Editing a minibinder against the nitrite reductase subunit NirD

A surface made of strands and loops poses a mixed chemical problem: a binder has to cover exposed nonpolar side chains while accommodating nearby charges and backbone groups that would otherwise bond with water. The target here is NirD, the small subunit of nitrite reductase from Actinomycetes, and the sequence shown may be one domain of it.

Target sequence: MITTTEPVCRLDDLLPERPVAAMIDGRQVAIVRLHDDRVVAVGMWDPFARANVMARGLVGSSLVDGEDVPVLFSPMYKQAFDLRTGVCLSDPAKALGTWAVAVLDGRVFVGSQVTEEAPLRRPAEGLARAG

Starting minibinder, 94 residues: SKEYVKKGREMVKLAEKYLKKLKKREATFKAVERALEEINDFLFNGKVPSWLSKEEKEEMIKLVQKYMKLEKEMRRIIKERRENGEDDDDELNN

Folding the sequences together gives this model.
């Protein structure tokens, strides 16, 4: 528990485009294996639903600047979040956080948070389990 | 080959260097965060060569795990200091 450097899972534990919830440093994070075996990690907190639901979302793709990019749709409100950046495509004021991910010898390591969610969560919402 | 793992060791030493600087207030938060980006780009975003031996892969895992501890400590320190009112202008050790 104090040591959080263990892999969160094996790559083979992930089905492509089926998000899995994990706890990373006290935060709920959705881990997503893409069809090309890239693995990404985004926050579970859906800023529209105000709840930790993103691992129940649907993975898909959308055009962003002429490129197909992987997205995660909220299960509640169907808002699409760019899995590379965490940013909501239809409302850039909303974002999931993102975490660094490494796949080493078939093991998935989740590092530190790279980008913050938007709007930022207040500690009381996370600590009180009110969310 | 051994050059990949050698660079991994260098990245962990760089993390140790910046943690020491951060504790002594000898590096700005921005400088630490940029160092972390460079290290993350190699250890997390880099492609691990498929030809690494089993021993080399095991060493890389240990290096990544050591880095994860160092990075968490550095981010914890920065967070605590920011919550105490320090910002990037305080990066100049005011």
């Amino acid at each position: 528990m104090i040591t959080t450097t263990e892999p969160v899972c094996r790559l083979d534990d992930l089905l492509p485009e089926r998000p899995v919830a994990a706890m990373i440093d006290g935060r709920q994070v959705a881990i997503v294996r893409l069809h090309d075996d890239r693995v990404v990690a985004v926050g579970m907190w859906d800023p529209f639903a105000r709840a930790n639901v993103m691992a129940r979302g649907l993975v898909g793709s959308s055009l962003v600047d002429g490129e197909d990019v992987p997205v995660l749709f909220s299960p509640m409100y169907k808002q699409a979040f760019d899995l590379r950046t965490g940013v909501c495509l239809s409302d850039p004021a909303k974002a999931l956080g993102t975490w660094a991910v490494a796949v080493l010898d078939g093991r998935v390591f989740v590092g530190s948070q790279v980008t913050e969610e938007a709007p930022l969560r207040r500690p009381a919402e996370g600590l009180a389990r009110a969310g | 080959s051994k050059e990949y793992v050698k660079k991994g060791r260098e990245m962990v030493k760089l993390a140790e260097k910046y943690l020491k600087k951060l504790k002594k207030r000898e590096a700005t938060f921005k400088a630490v965060e940029r160092a972390l980006e460079e290290i993350n780009d190699f250890l997390f975003n880099g492609k691990v060569p498929s030809w690494l031996s089993k021993e080399e892969k095991e060493e890389m895992i240990k290096l990544v795990q050591k880095y994860m501890k160092l990075e968490k400590e550095m981010r914890r320190i920065i967070k605590e200091r920011r919550e105490n009112g320090e910002d990037d202008d305080d990066e100049l050790n005011n």

All structures and all changes in binding described here come from computation, not from experiment.

At the start, the binder meets the target with a loop and its third helix. Loop residues F44 and V48 and helix residues I61, V64 and M68 cover a patch that includes target A100, A102, L104 and F109, while polar residues along the helix reach target T4, T5, D25 and S112. Each step makes one edit to the baseline, meaning the best design so far. Edited residues always belong to the binder.

1. K47V, in the binder's loop, ranks lower than the starting design. Neither lysine nor valine keeps a steady contact with the target, so the contacts do not explain the loss. A β-branched side chain may change the shapes the loop prefers. K47 stays.

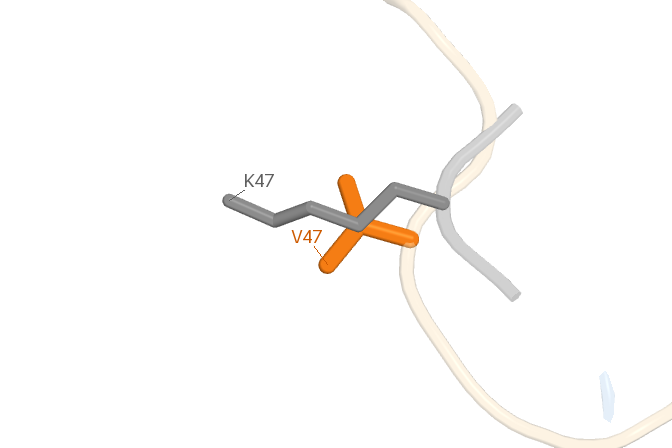
The K47V edit, with no target residue near enough to draw; close-ups show the old side chain in gray, the new one in orange and target residues in blue. The close-ups each come from a single predicted structure, whose polar contacts are dashed; the text goes by what most predictions agree on, which may be fewer bonds.

2. With E71L, in helix 3, predicted binding is far weaker. Glutamate lies against target S112 and hydrogen-bonds to it, whereas the leucine variant cannot be placed reliably on the target. Leucine's side chain cannot make that bond, which suggests that this spot needs a polar partner. The edit is dropped.

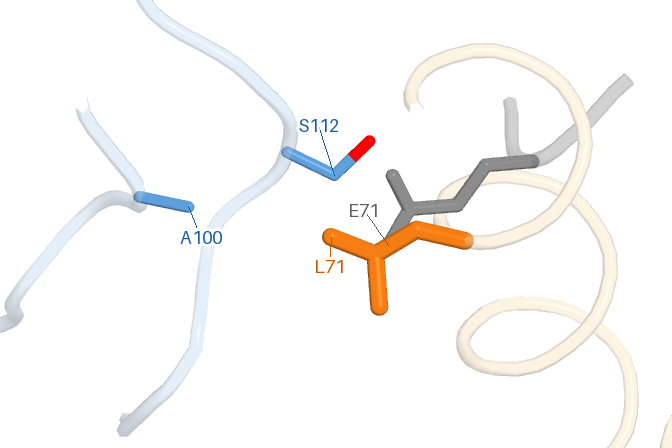
E71L, shown with target A100 and S112.

3. I61L, also in helix 3, sends computed binding sharply down. Isoleucine rests against target L104, R107 and F109, and with leucine no dependable bound arrangement emerges. The two residues are equal in size and similarly nonpolar, so the position of the branch is the likely cause. The starting design remains the baseline.

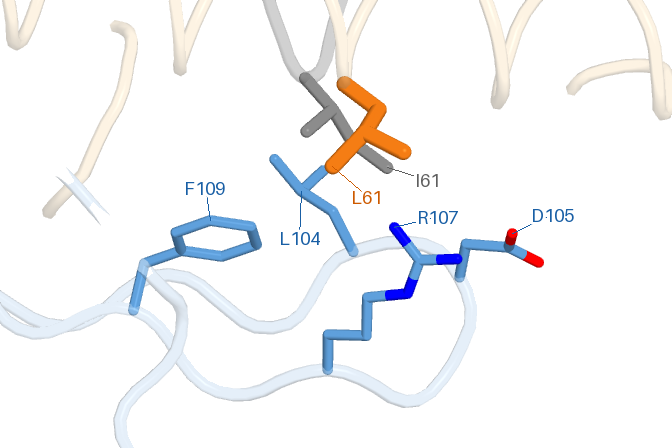
I61L among target L104, D105, R107 and F109.

4. E71D is expected to enhance affinity. Aspartate keeps the hydrogen bond to target S112 but gives up the packing that glutamate has against it. Being shorter by a methylene group, it may present the same carboxylate with less flexibility to lose on binding. D71 enters the baseline.

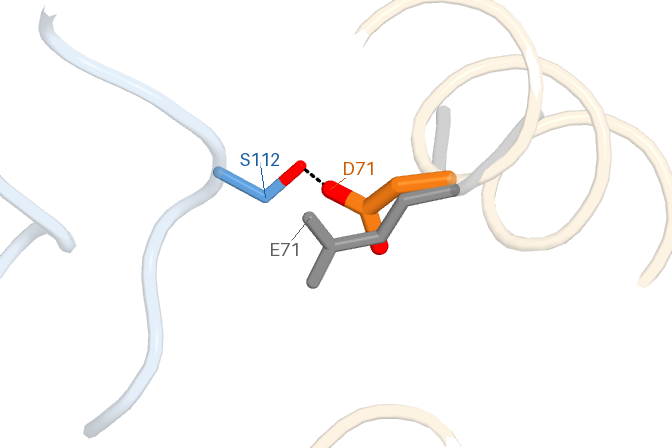
E71D beside target S112.

5. N45T, in the loop, makes predicted binding far stronger and is carried forward. Asparagine has no lasting target contact, while T45 forms a backbone-to-backbone hydrogen bond with target V101. Its neighbor G46 now pairs with the backbones of target V39 and V101. Binder V48 shifts from target L104 to V103, and binder K72 stops packing against target D25. Since the new bonds involve the main chain, threonine probably acts by favoring a loop shape that fits along the target's strands.

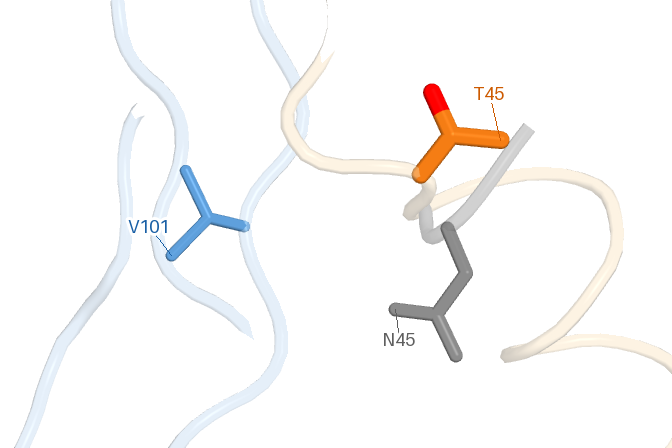
N45T next to target V101.

6. K79Y, farther along helix 3, underperforms badly in silico and is discarded. Lysine only grazes target A130 and G131, and tyrosine finds no steady partner. Elsewhere, binder V48 regains target L104, but binder P49 loses it, and binder K54 loses its packing and salt bridge with target D105. These distant changes suggest a shift in how the binder sits, though the local contacts do not say why.

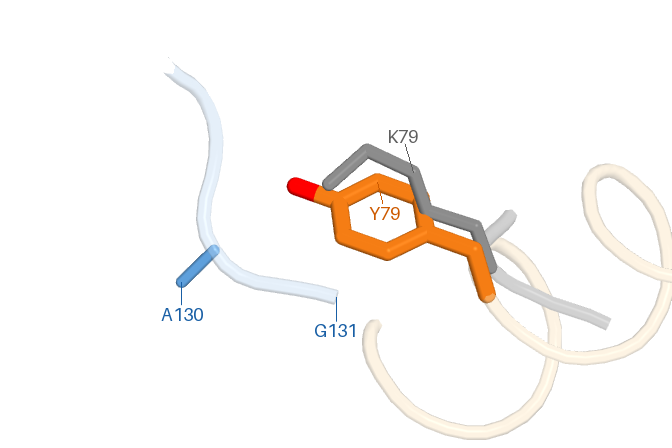
K79Y with target A130 and G131.

7. D71P ranks far lower than the baseline. Aspartate hydrogen-bonds to target S112, while the proline variant has no trustworthy placement. Proline removes the carboxylate and also lacks the backbone NH that a helix relies on, so either effect could be responsible. D71 is retained.

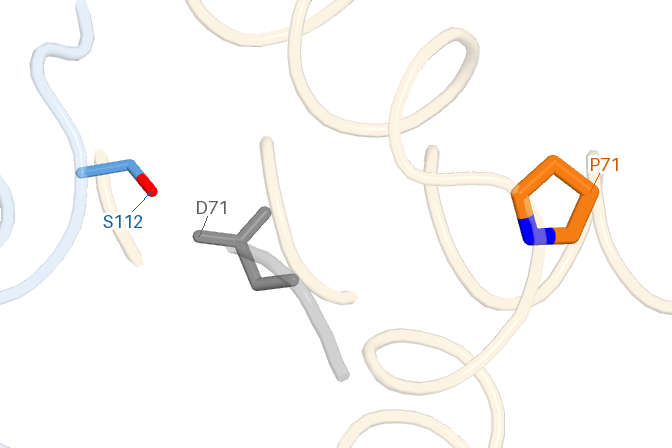
D71P near target S112, with the variant laid onto the earlier design's pose.

8. Computed binding goes down steeply with D71Q. Glutamine still hydrogen-bonds to target S112, so that bond alone cannot account for aspartate's advantage. Taken with the glutamate, leucine and proline results, this points to a preference for a side chain that is both short and acidic. The baseline is unchanged.

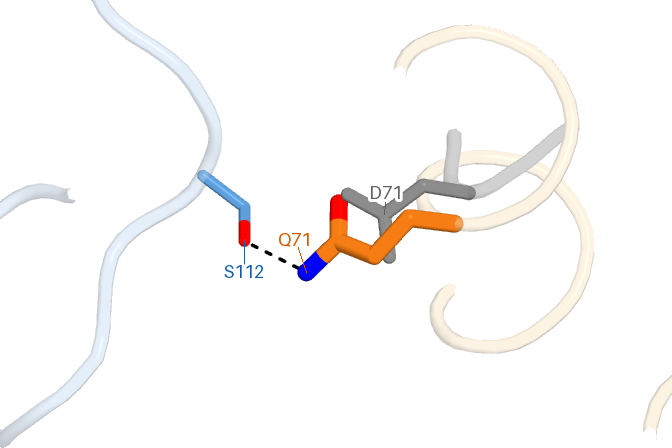
D71Q alongside target S112.

9. I61L, now tried with T45 and D71 in place, again gives far weaker predicted binding. This time the contacts can be compared: leucine touches target F109 but loses isoleucine's contacts with target L104 and R107. Binder K54 and K57 also let go of target D105, including the K54 salt bridge. Isoleucine's shape appears to seat this part of the helix, and I61 stays.

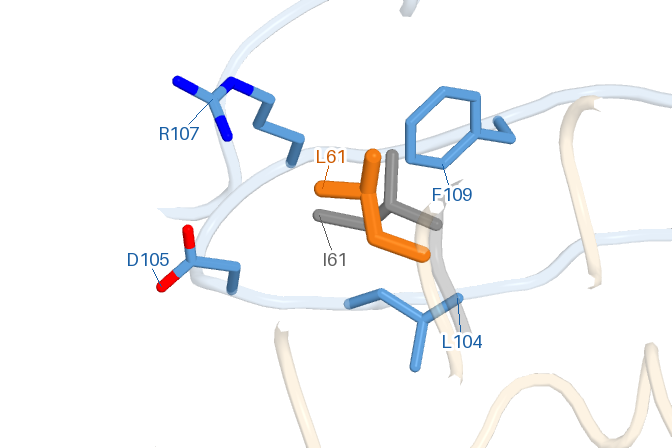
I61L on the current baseline, with target L104, D105, R107 and F109.

10. Q65Y, in helix 3, is expected to reduce affinity greatly. Both residues lie against target T5 and F109, and tyrosine reaches target E6 and P7 as well, but glutamine's hydrogen bond to the T5 backbone disappears. Binder K54 loses its packing and salt bridge with target D105, although binder E58 also stops holding a like charge near it. The added surface and eased repulsion apparently fail to repay the lost polar bonds, so Q65 is kept.

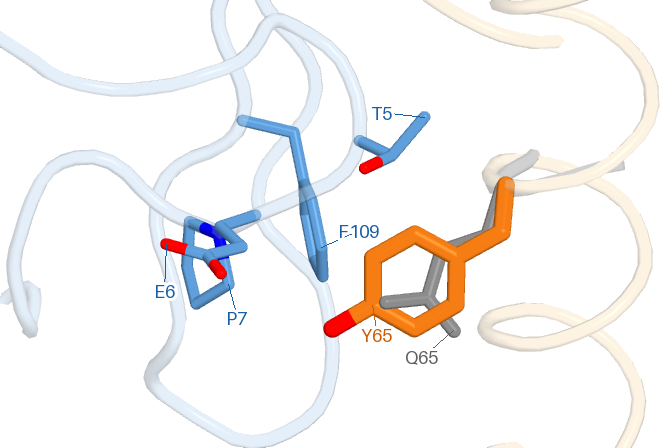
Q65Y with target T5, E6, P7 and F109.

11. V48D, in the loop, outperforms the baseline in silico. Valine contacts only target V103, whereas aspartate lies against target V103 and L104 and hydrogen-bonds to the backbone of target D105 and G106. Binder K47 gains a hydrogen bond to the backbone of target D36, while binder K54 loses its packing against target D105. A carboxylate is a good acceptor for backbone NH groups exposed in a turn, which may explain why it suits a spot beside an acidic target residue. D48 joins the baseline.

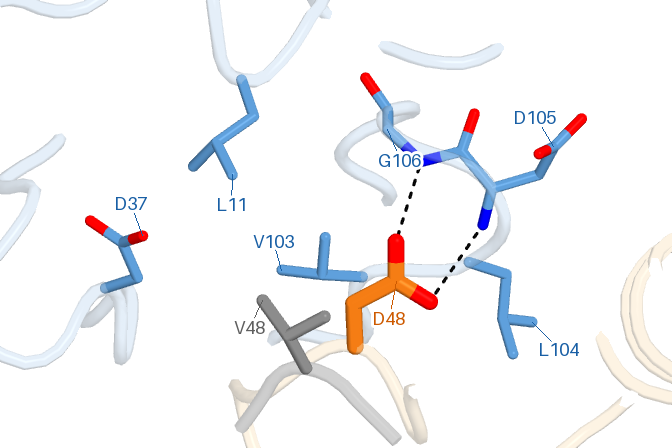
V48D surrounded by target L11, D37, V103, L104, D105 and G106.

12. R82K, late in helix 3, leaves predicted binding about the same. Neither side chain holds a steady contact with the target, and the positive charge is conserved, so the interface seems to have little to respond to. The baseline keeps R82.

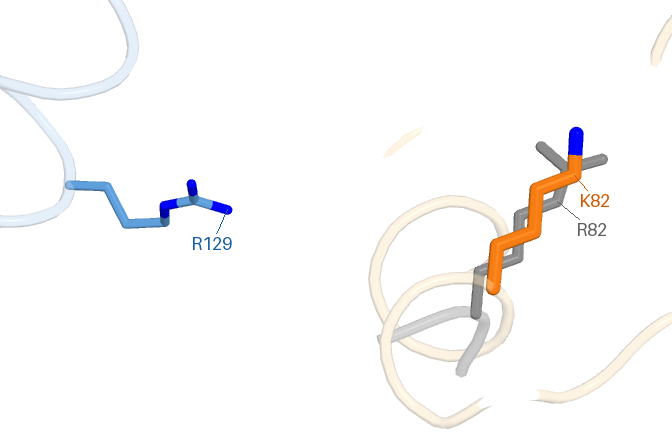
R82K, shown with target R129.

13. D48F ranks far lower and is set aside. Phenylalanine touches target L104 but gives up target V103 and the bonds to the backbone of D105 and G106. Binder K47, P49 and K54 lose their respective links to target D36, L104 and D105, while binder K72 gains a hydrogen bond to the backbone of target T4. The ring cannot stand in for a carboxylate, and the surrounding contacts seem to loosen as a result.

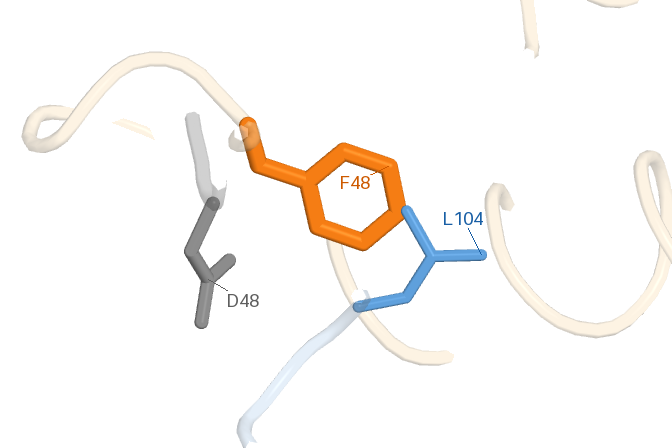
D48F beside target L104, with the old binder laid onto the new pose.

14. Computed binding holds roughly level with K72H, in helix 3. Lysine forms a salt bridge with target D25, and histidine makes no lasting contact. The bridge therefore seems to contribute little, as is common when water competes for both charges. K72 remains in the baseline.

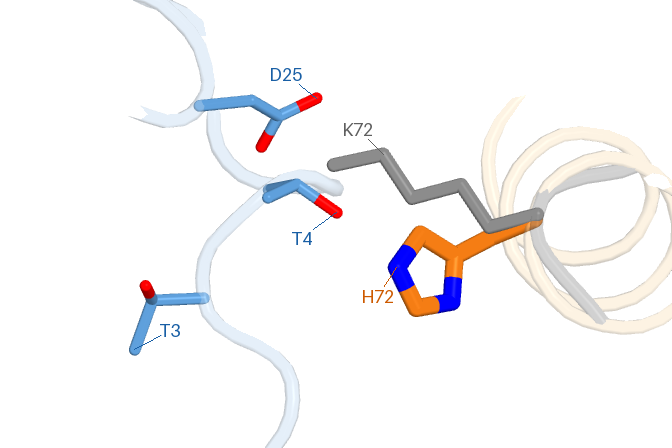
K72H with target T3, T4 and D25.

15. K79I ranks about even with the baseline and is not adopted. Here neither lysine nor isoleucine engages the target steadily. Since the charge can go without an evident cost, the earlier result with tyrosine may reflect its bulky ring, though that edit was made on a different baseline.

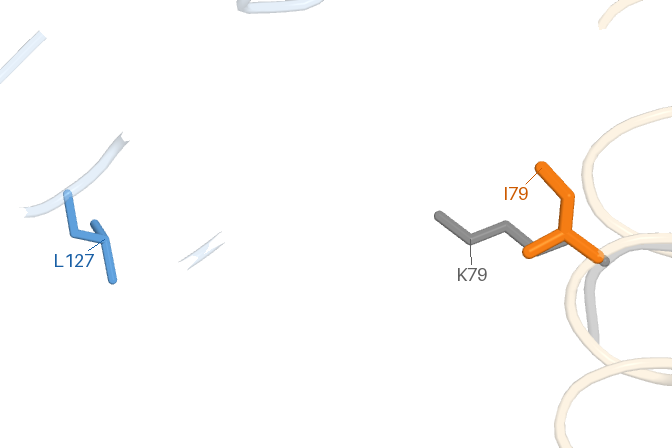
K79I, shown with target L127.

16. With D48W, predicted binding is much weaker. Of aspartate's contacts, tryptophan keeps only target L104. Binder K47 loses its bond to target D36, binder K54 its salt bridge with target D105, and binder I61 its contact with target R107; binder K72 picks up the backbone of target T4. As with phenylalanine, aromatic bulk appears to be a poor substitute for bonding to the target's turn. D48 stays.

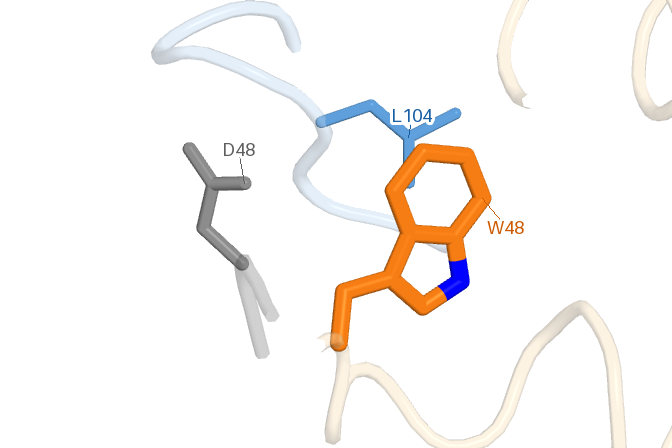
D48W near target L104, with the old binder laid onto the new pose.

17. D48E is expected to leave affinity essentially unchanged. Glutamate reproduces the packing against target V103 and L104 and the hydrogen bonds to the backbone of target D105 and G106, although binder I61 loses touch with target R107. This supports the inference that the carboxylate matters more here than the length of the side chain. With no gain, the baseline keeps aspartate.

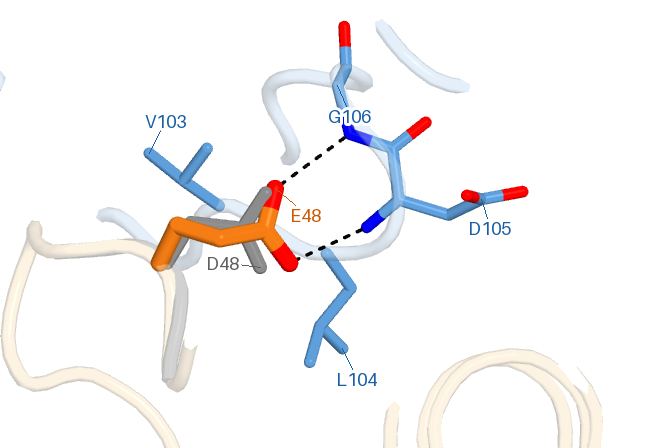
D48E with target V103, L104, D105 and G106.

18. F44M, in the loop, performs on a par with the baseline in silico. Methionine covers target A100, V101 and A102 as phenylalanine does, missing only target G111. A flexible nonpolar chain seems to serve about as well as a ring on this stretch of strand. F44 is retained.

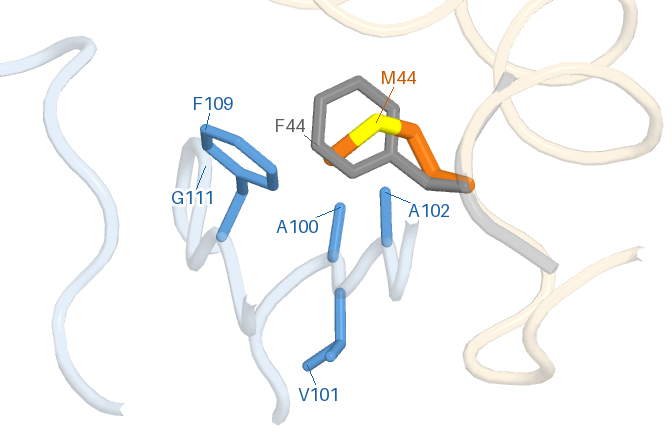
F44M against target A100, V101, A102, F109 and G111.

19. D48M brings computed binding far down. Methionine touches target L104 but loses target V103 and the bonds to the turn. Binder G46 no longer pairs with target V39 and V101, and binder K47 releases target D36. New contacts from binder K72 to target T4 and D25 do not make up the difference. Even a flexible nonpolar residue thus appears unable to anchor the loop, and the edit is dropped.

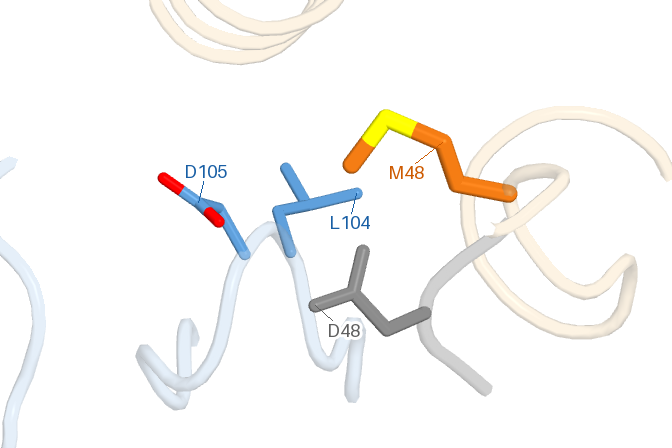
D48M with target L104 and D105, the old binder laid onto the new pose.

The best design overall is the baseline reached in step 11. It carries N45T, V48D and E71D, and its predicted binding is far stronger than that of the starting design, with an interface that is modelled confidently.

Final sequence: SKEYVKKGREMVKLAEKYLKKLKKREATFKAVERALEEINDFLFTGKDPSWLSKEEKEEMIKLVQKYMKLDKEMRRIIKERRENGEDDDDELNN

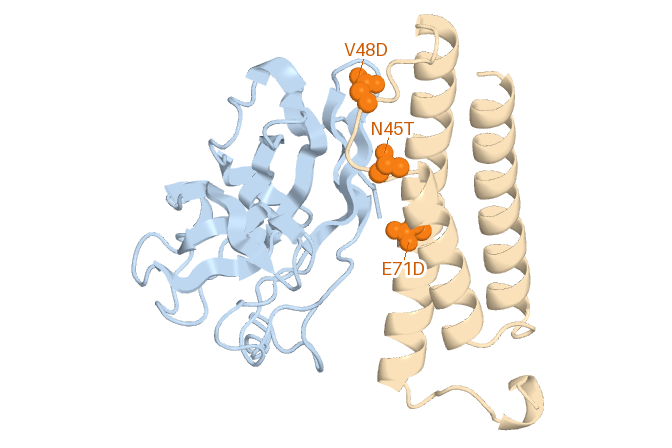
The whole final complex, with the target in pale blue, the binder in pale orange and the side chains that differ from the start as orange spheres.

The predictions favor a binder whose loop bonds to the target's backbone. Threonine at binder position 45 appears to set up the pairing of G46 with target V39 and V101, even though its own hydrogen bond is not among the final contacts. Position 48 needs a carboxylate, from aspartate or glutamate, facing the backbone of target D105 and G106, and neighboring binder K47 reaches the backbone of target D36. Position 44 accepts phenylalanine or methionine over target A100 to A102.

Along helix 3, the predictions favor isoleucine at 61 against target L104 and F109, within a nonpolar face that also includes the untested M60, V64 and M68. They favor glutamine over tyrosine at 65, where it bonds to the backbone of target T5, and a short acid at 71 beside target S112. Binder positions 72, 79 and 82 each tolerate an edit without gaining from it. The choices to avoid are large nonpolar residues at 48, valine at 47, leucine at 61, tyrosine at 65 or 79, and leucine, proline or glutamine at 71.